The target is a DUF4148 domain-containing protein from Cyanophyceae.

Here is its sequence: MLKYFTFAAVGLSTLMLPMAAQAGELTQREIHQERRIAQGVKSGELNPQELRNLQRREASIAAQRFRFAHNGNGLQPWERRIVNQRLDNVSHSIYKDKHD

And here is our starting nanobody, numbered sequentially along the chain: EVQLVESGGGLVQPGGSLRLSCAASGRTFSMYSMAWFRQAPGQEREFVAGIDWDGGSTLYADSVRGRFTNSRDNSKNTLYLQMNSLRAEDTAVYYCAAKADVFLRFLGRASEYDYWGQGTLVTVSS

Co-folded model of the target and the binder:
């Protein structure tokens, strides 16, 4: 999982799609959650097990969004709903893990 | 806060090998992803190799894949870069860097890294 995102993220940041407005909203949510996780690492509020879980789930969401955006017709409304629901779940987990 | 100190740079002939070390001190080395960057004179700093905070994944720039090996030893708080088959274009100051953002979205963007070493010079000359 992480290998694909690493190469895709580096390569795709220069190839972002003309329809960036829709993908940009989900991508901004992903970036914001990644920053929240990073803050939890710096502050010591997240332990290694929590970090592994959050890292894996967030990376999986980004991979799914990428595949949806490249399946032909761009990111469809029902695909956006799936990604948003998963991002909501991770957001709750970030909050909970930082407050345990 | 993390402090990073590189060592192992020097002069080497083309085709030679060199091993760089990055000693980390301070808290949380084992929860930071690590990378090597390099900067040749007059060039922007470029990504060379990265490794996940737990050592599970390693990633390389295309220009060094197959020649360089990035590894970490969390028990010694040390990151390593084994450089083989060195070429003149590998001449640069090599920097060790660490980030708490373990996601690789901006892996090659130097501005995403929280901590940096002072650098170690590698010169490959005939």
């Amino acid at each position: 999982m992480l290998k694909y995102f690493t190469f895709a993220a580096v390569g795709l940041s220069t190839l972002m799609l003309p329809m960036a407005a829709q993908a940009g909203e989900l991508t901004q949510r992903e970036i914001h959650q990644e920053r929240r996780i990073a803050q939890g690492v710096k502050s010591g509020e997240l332990n290694p097990q929590e970090l592994r879980n959050l890292q894996r789930r967030e990376a999986s969401i980004a991979a799914q969004r990428f595949r949806f955006a490249h399946n032909g017709n761009g990111l469809q409304p029902w695909e956006r709903r799936i990604v948003n629901q998963r991002l909501d779940n991770v957001s709750h987990s970030i909050y909970k893990d930082k407050h345990d | 806060e993390v402090q990073l100190v590189e060592s192992g740079g020097g002069l080497v002939q083309p085709g030679g090998s060199l091993r760089l070390s990055c000693a980390a001190s301070g808290r949380t080395f084992s929860m930071y992803s690590m990378a090597w960057f390099r900067q040749a004179p007059g060039q922007e700093r470029e990504f060379v190799a990265g490794i996940d905070w737990d050592g599970g994944s390693t990633l390389y720039a295309d220009s060094v894949r197959g020649r360089f090996t990035n590894s970490r030893d969390n028990s010694k708080n040390t990151l390593y870069l084994q450089m083989n088959s060195l070429r003149a274009e590998d001449t640069a100051v090599y920097y060790c860097a660490a980030k708490a953002d373990v996601f690789l979205r901006f892996l090659g963007r130097a501005s995403e890294y929280d901590y940096w070493g002072q650098g170690t010079l590698v010169t490959v000359s005939s």

Every structure and every change in binding we discuss is computed rather than measured.

## Mutant 1

We begin with p.Met31Ile, p.Tyr32Ala and p.Arg105Ser in the binder. In CDR1, Met31 rests against target Val41, Asn47, Pro48 and Leu51, and Tyr32 against Val41. In CDR3, Arg105 forms salt bridges with target Glu30 and Glu34, touches Ile31 and lies near the like-charged Arg65.

Predicted binding is far weaker, and no reliable pose emerges. Losing the salt bridges may matter, but we cannot separate the three substitutions.

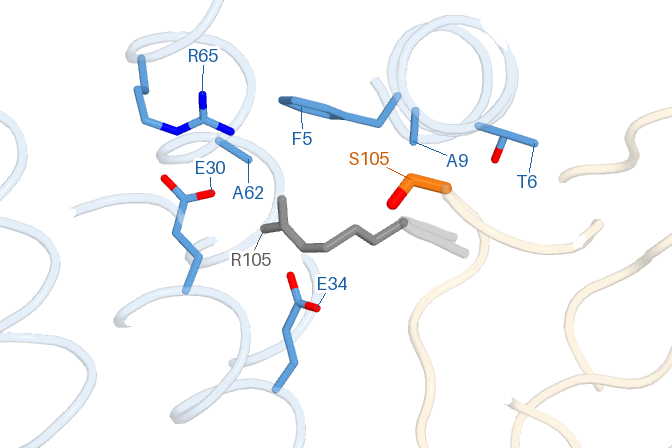
Here p.Arg105Ser is overlaid on the earlier pose, with the old side chain gray, the new one orange and target residues, including Glu30, Glu34 and Arg65, blue. Here and below, any dashes link polar atoms that lie close in one sampled model; the text goes by what most predictions agree on, which may be fewer bonds.

## Mutant 2

Next, p.Phe106Leu replaces a CDR3 ring that leans on target Ile31. Computed binding goes down sharply, leaving the binder's placement uncertain. Leucine is hydrophobic too, so the ring's size or flatness probably counts.

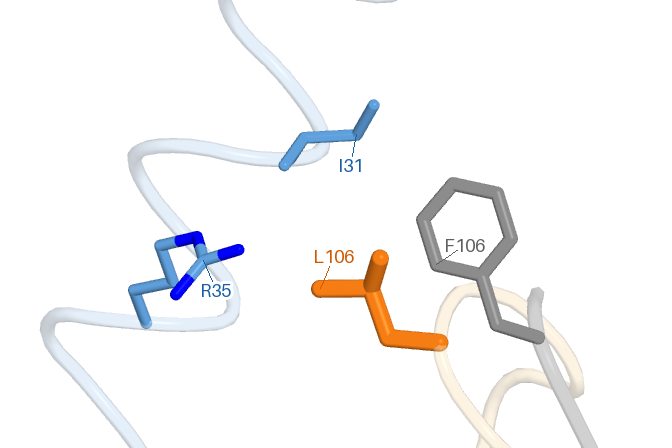
We see p.Phe106Leu beside target Ile31 and Arg35.

## Mutant 3

With p.Asp101Glu, we lengthen a CDR3 acid that pairs with target Arg35, touches Ala38 and sits near the negative Glu34. The result is much weaker predicted binding, without a dependable pose. The charge is unchanged, which suggests that the extra length fits poorly.

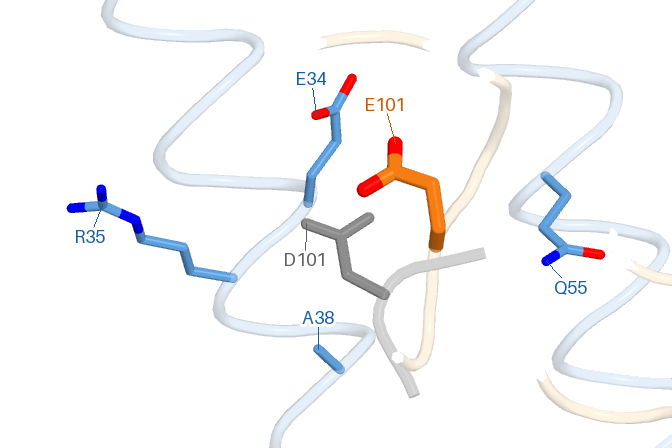
Target Glu34, Arg35 and Ala38 surround p.Asp101Glu.

## Mutant 4

Now to CDR2 and p.Trp53Gln. The tryptophan lies across target Pro48, Leu51 and Arg52 and hydrogen-bonds to Gln55.

Computed binding goes up, making this the best design so far. Gln53 only grazes target Gln55, so the contacts don't explain the gain. Perhaps a smaller, polar side chain is easier to accommodate. We carry it forward.

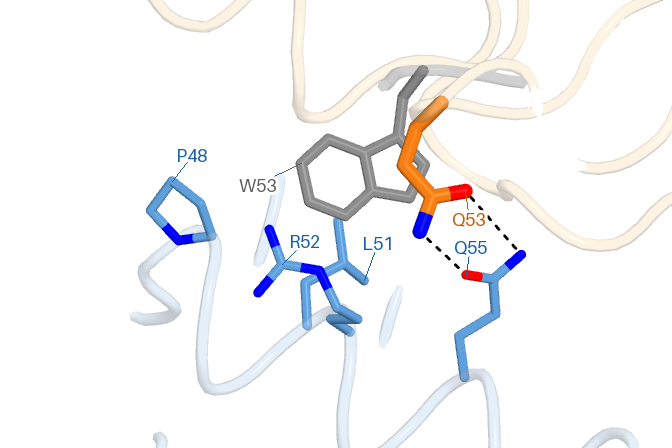
This is p.Trp53Gln with target Pro48, Leu51, Arg52 and Gln55.

## Mutant 5

This mutant combines p.Tyr32Phe, p.Asp54Glu and p.Phe106Met. Binder Tyr32 touches target Val41, binder Asp54 brushes target Arg52, and binder Phe106 now meets target Ile31 and Arg35.

Predicted binding ends up far weaker. Phe32 and Glu54 preserve their predecessors' contacts, and binder Arg105 gains packing against target Glu34, but Met106 finds no stable partner. The missing ring is a plausible cause, though it isn't isolated here.

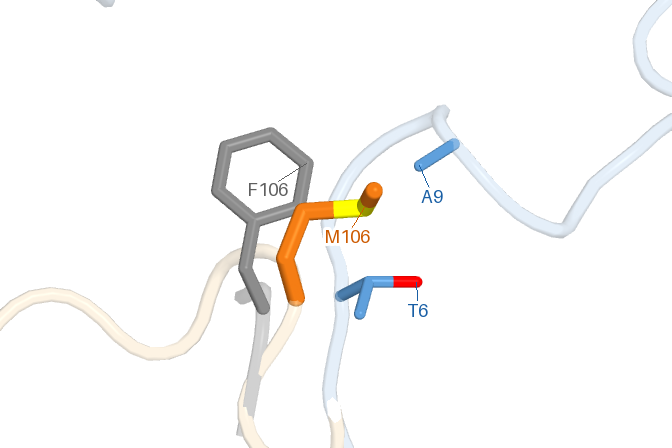
With the old binder overlaid on the new pose, p.Phe106Met appears near target Thr6 and Ala9.

## Mutant 6

What about p.Val102Met? This CDR3 valine nestles against target Leu51 and Gln55. Computed binding goes down a long way, and no pose can be trusted. The site may need a short, branched side chain.

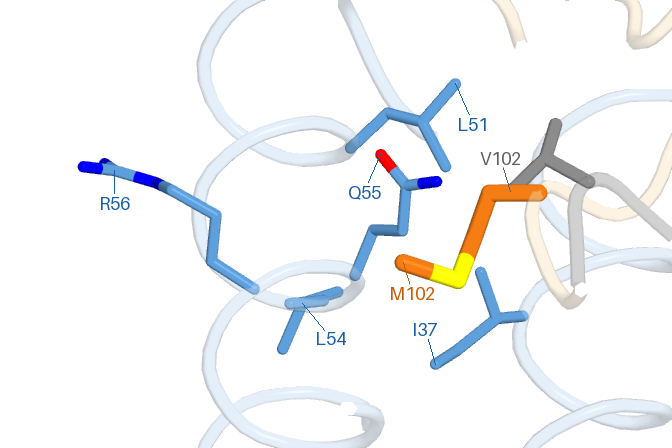
Overlaid on the earlier pose, p.Val102Met faces target Ile37, Leu51 and Gln55.

## Mutant 7

Take p.Asp52His, p.Ala100Arg and p.Asp101Glu together. Binder Asp52 has no lasting target contact, Ala100 fits against target Ala38, Val41 and Lys42, and binder Asp101 still pairs with target Arg35.

Predicted binding is much weaker, with no convincing pose. Arginine may crowd the alanine's site, although p.Asp101Glu is already costly alone in the starting design.

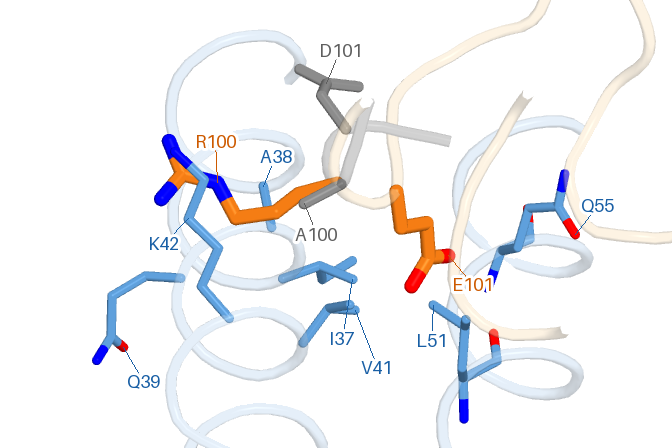
We overlay p.Ala100Arg and p.Asp101Glu on the earlier pose, near target Ala38, Val41 and Lys42.

## Mutant 8

The substitution p.Phe106Thr exchanges the ring against target Ile31 and Arg35 for a small polar group. Down goes computed binding, and steeply. We have no reliable pose, but threonine probably cannot cover the same surface.

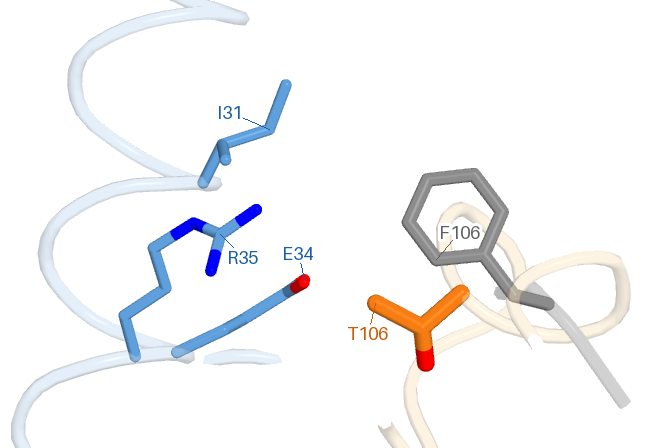
Target Ile31, Glu34 and Arg35 frame p.Phe106Thr.

## Mutant 9

With p.Asp101Ser, we neutralize the acid beside target Glu34, Arg35 and Ala38. Predicted binding becomes far weaker. Ser101 merely skims target Glu34 and Ala38, and the salt bridge to Arg35 is gone. In this background, that loss seems to outweigh any relief from repulsion by Glu34.

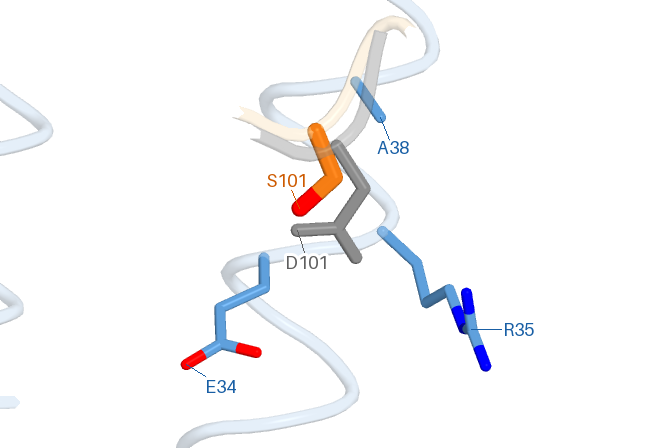
Here is p.Asp101Ser with target Glu34, Arg35 and Ala38.

## Mutant 10

Back in CDR1, p.Arg27Tyr replaces an arginine in glancing contact with target Val41, Lys42 and Gly44.

Predicted binding is stronger, so Tyr27 joins Gln53 in the best design so far. The tyrosine makes no persistent target contact. Any benefit may come from removing a positive charge near target Lys42.

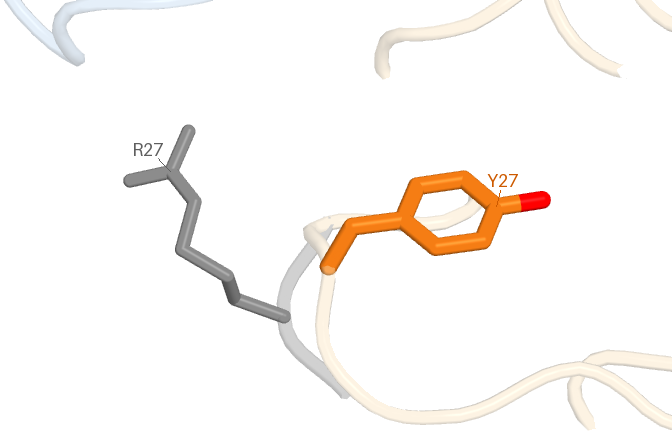
We view p.Arg27Tyr with the old binder overlaid on the new pose and no target residue close enough to draw.

## Mutant 11

Now consider p.Lys99Gln, p.Asp101Ser and p.Ala110Arg, all in CDR3. Neither Lys99 nor Ala110 holds a steady target contact, while Asp101 bridges to target Arg35 close to Glu34.

Computed binding goes up, and all three enter the best design so far. Gln99 and Arg110 have no stable target partner, and Ser101 just brushes target Ala38. Elsewhere, binder Asp52 and the backbone of binder Val102 gain hydrogen bonds to target Gln55.

Recall that p.Asp101Ser alone is costly in Mutant 9, so context matters. Its companions may reshape the loop or rebalance its charge, and Tyr27 is now present too. We cannot credit any single substitution.

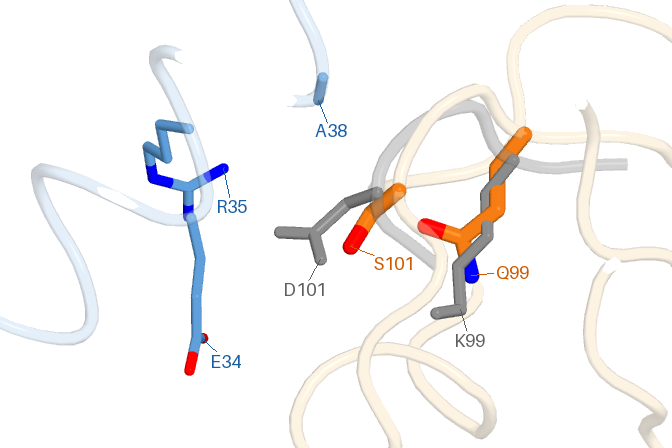
Both p.Asp101Ser and p.Lys99Gln appear with target Glu34, Arg35 and Ala38.

## Mutant 12

We turn to p.Phe103His. This CDR3 ring lies against target Glu34, Ile37, Gln55 and Glu58.

We get far weaker predicted binding. His103 keeps only target Glu34, while binder Asp52, Val102 and Arg105 lose their respective links to target Gln55, Leu51 and Glu30. The phenyl ring appears to hold its neighbors in place.

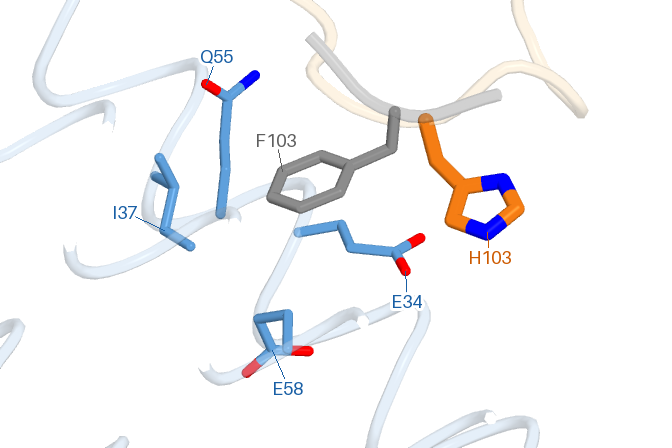
Around p.Phe103His are target Glu34, Ile37, Gln55 and Glu58.

## Mutant 13

With p.Phe103Val, a small hydrophobic group replaces the ring spanning target Glu34, Ile37, Gln55 and Glu58. Computed binding goes down heavily, and the pose is unresolved. Valine is probably too short to span this site.

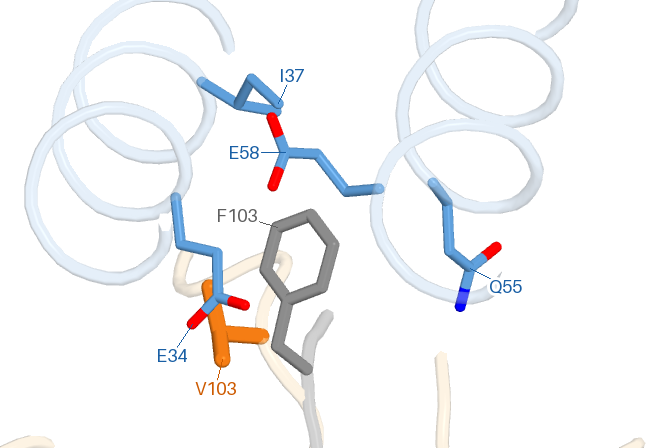
Placed on the earlier pose, p.Phe103Val faces target Glu34, Ile37, Gln55 and Glu58.

## Mutant 14

The substitution p.Phe103Trp enlarges the ring against those same target residues. Predicted binding is weaker by a wide margin. Trp103 retains target Glu34, Gln55 and Glu58 but misses Ile37, suggesting that the bulkier ring cannot seat as well.

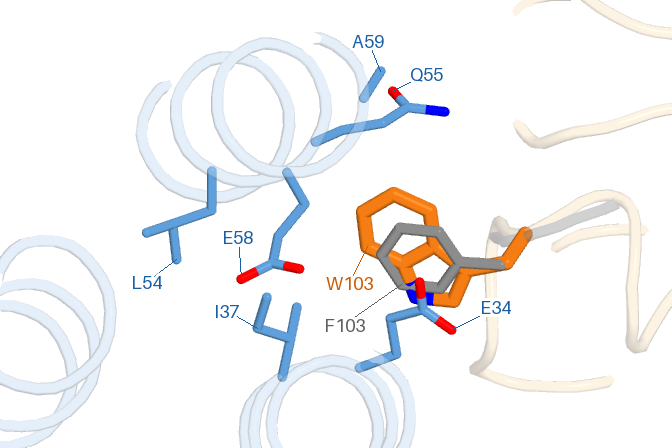
With the old binder on the new pose, p.Phe103Trp appears among target Glu34, Ile37, Gln55 and Glu58.

## Mutant 15

Next comes p.Val102Gln. The valine touches target Leu51 and Gln55, and its backbone hydrogen-bonds to Gln55.

Computed binding goes far down. Gln102 still touches both residues, and binder Phe106 picks up target Glu34, but the backbone hydrogen bond disappears. As with methionine, a longer side chain may displace the loop.

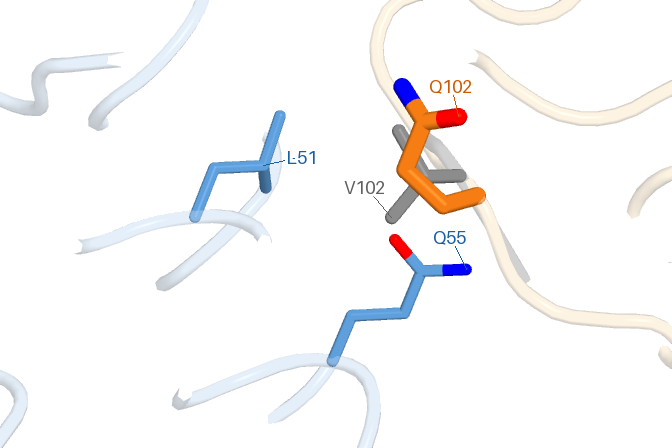
We see p.Val102Gln against target Leu51 and Gln55.

## Mutant 16

Here we combine p.Gln53His, p.Val102Leu and p.Arg105Tyr. Binder Gln53 now hydrogen-bonds to target Gln55, as does the backbone of binder Val102, beside target Leu51. Binder Arg105 pairs with target Glu30 and Glu34.

Predicted binding is much weaker, and no credible pose remains. Tyrosine cannot replace those salt bridges, but either of the other substitutions could contribute.

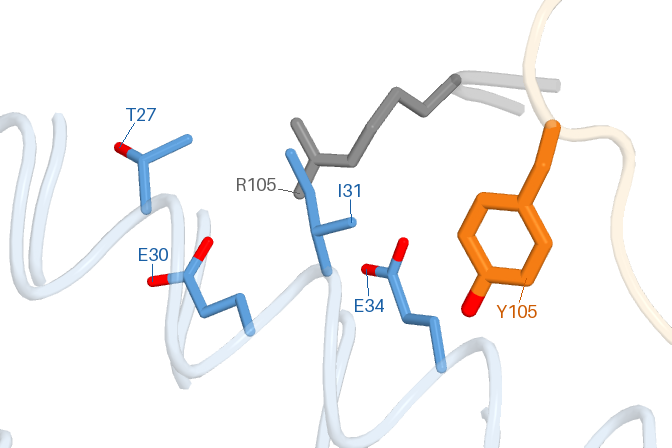
Overlaid on the earlier pose, p.Arg105Tyr sits by target Thr27, Glu30, Ile31 and Glu34.

## Mutant 17

With p.Phe106Asn, an amide replaces the ring now resting on target Arg35. Computed binding goes down sharply. Asn106 hydrogen-bonds to target Glu34, yet binder Arg105 loses target Glu30 and Ile31, and binder Asp52 loses target Gln55. The new bond apparently cannot make up for the ring's packing.

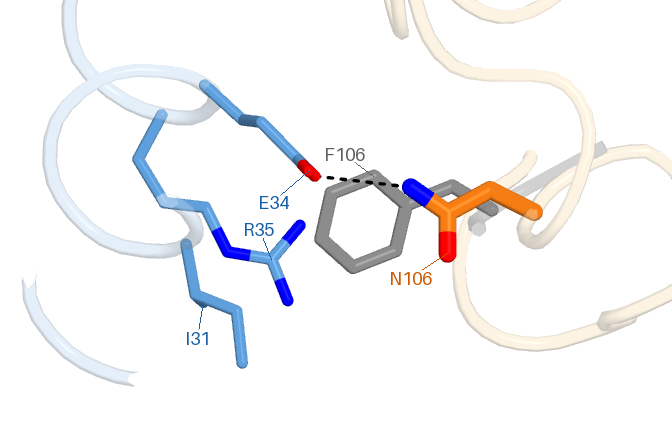
This is p.Phe106Asn beside target Ile31, Glu34 and Arg35.

## Mutant 18

What does p.Phe103Tyr do? It adds a hydroxyl to the ring touching target Glu34, Ile37, Gln55 and Glu58.

Predicted binding comes out far weaker. Tyr103 keeps all but target Glu58, and the hydrogen bonds from binder Asp52 and Val102 to target Gln55 vanish. There may be no room for even this addition.

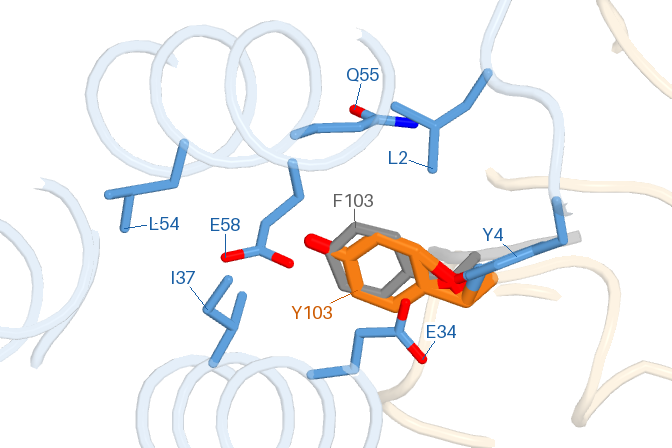
Target Glu34, Ile37, Gln55 and Glu58 flank p.Phe103Tyr.

## Mutant 19

In p.Phe103Leu, a branched hydrocarbon replaces that same ring between target Glu34, Ile37, Gln55 and Glu58.

Computed binding goes down greatly, and the pose shifts. Leu103 meets target Ile31 and Glu34, binder Val102 leaves target Leu51, and binder Asp52 and Val102 lose their hydrogen bonds to target Gln55. Hydrophobicity without the ring's shape seems insufficient.

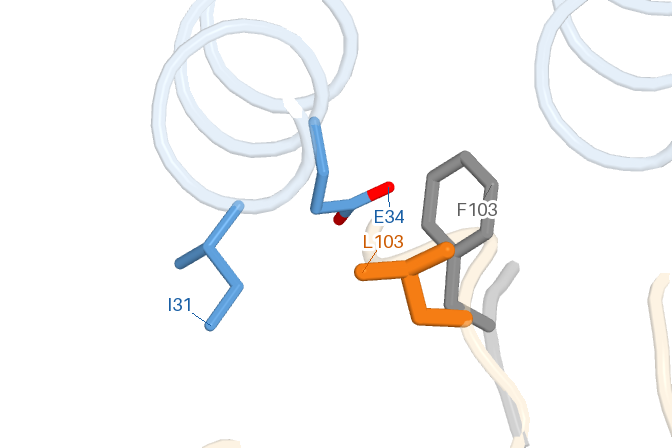
With the old binder on the new pose, p.Phe103Leu lies near target Ile31 and Glu34.

## What this target wants

Our overall best is Mutant 11, carrying p.Arg27Tyr, p.Trp53Gln, p.Lys99Gln, p.Asp101Ser and p.Ala110Arg. Its predicted binding is far stronger than the starting nanobody's, and its interface is confidently modelled.

Here is its sequence: EVQLVESGGGLVQPGGSLRLSCAASGYTFSMYSMAWFRQAPGQEREFVAGIDQDGGSTLYADSVRGRFTNSRDNSKNTLYLQMNSLRAEDTAVYYCAAQASVFLRFLGRRSEYDYWGQGTLVTVSS

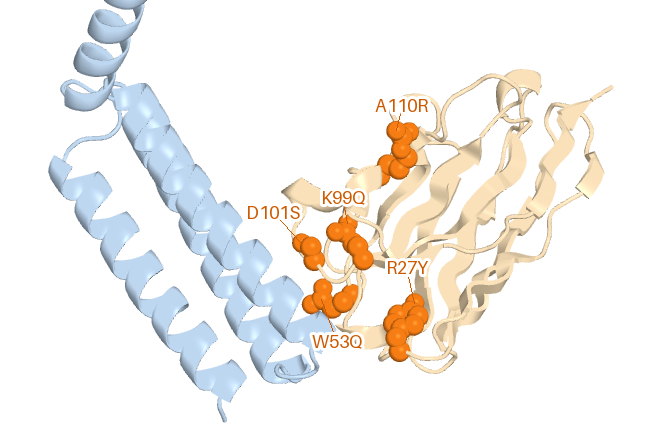
The whole final complex shows the target in pale blue, the binder in pale orange and side chains that differ from the start as orange spheres.

The predictions favor a closely fitted CDR3 against the target's helices. That means phenylalanine at binder position 103 against target Glu34, Ile37, Gln55 and Glu58, compact valine at 102 against target Leu51, and phenylalanine at 106 over target Arg35. They also favor polar partners for target Gln55, supplied by binder Asp52, Gln53 and the Val102 backbone.

Around this core, binder Met31, Tyr32 and the small Ala100 cover target Val41. Complementary charges complete the interface: binder Arg105 meets target Glu30 and Glu34, while binder Asp54, Glu112 and Asp114 meet target Arg52, Arg35 and Lys42, respectively. None of these binder positions is tested alone, so their individual importance is less certain.

For stronger predicted binding, avoid replacing either of those phenylalanines or lengthening residues 101 and 102. Prefer glutamine to tryptophan at 53 and tyrosine to arginine at 27, and use Ser101 only with its companions, Gln99 and Arg110.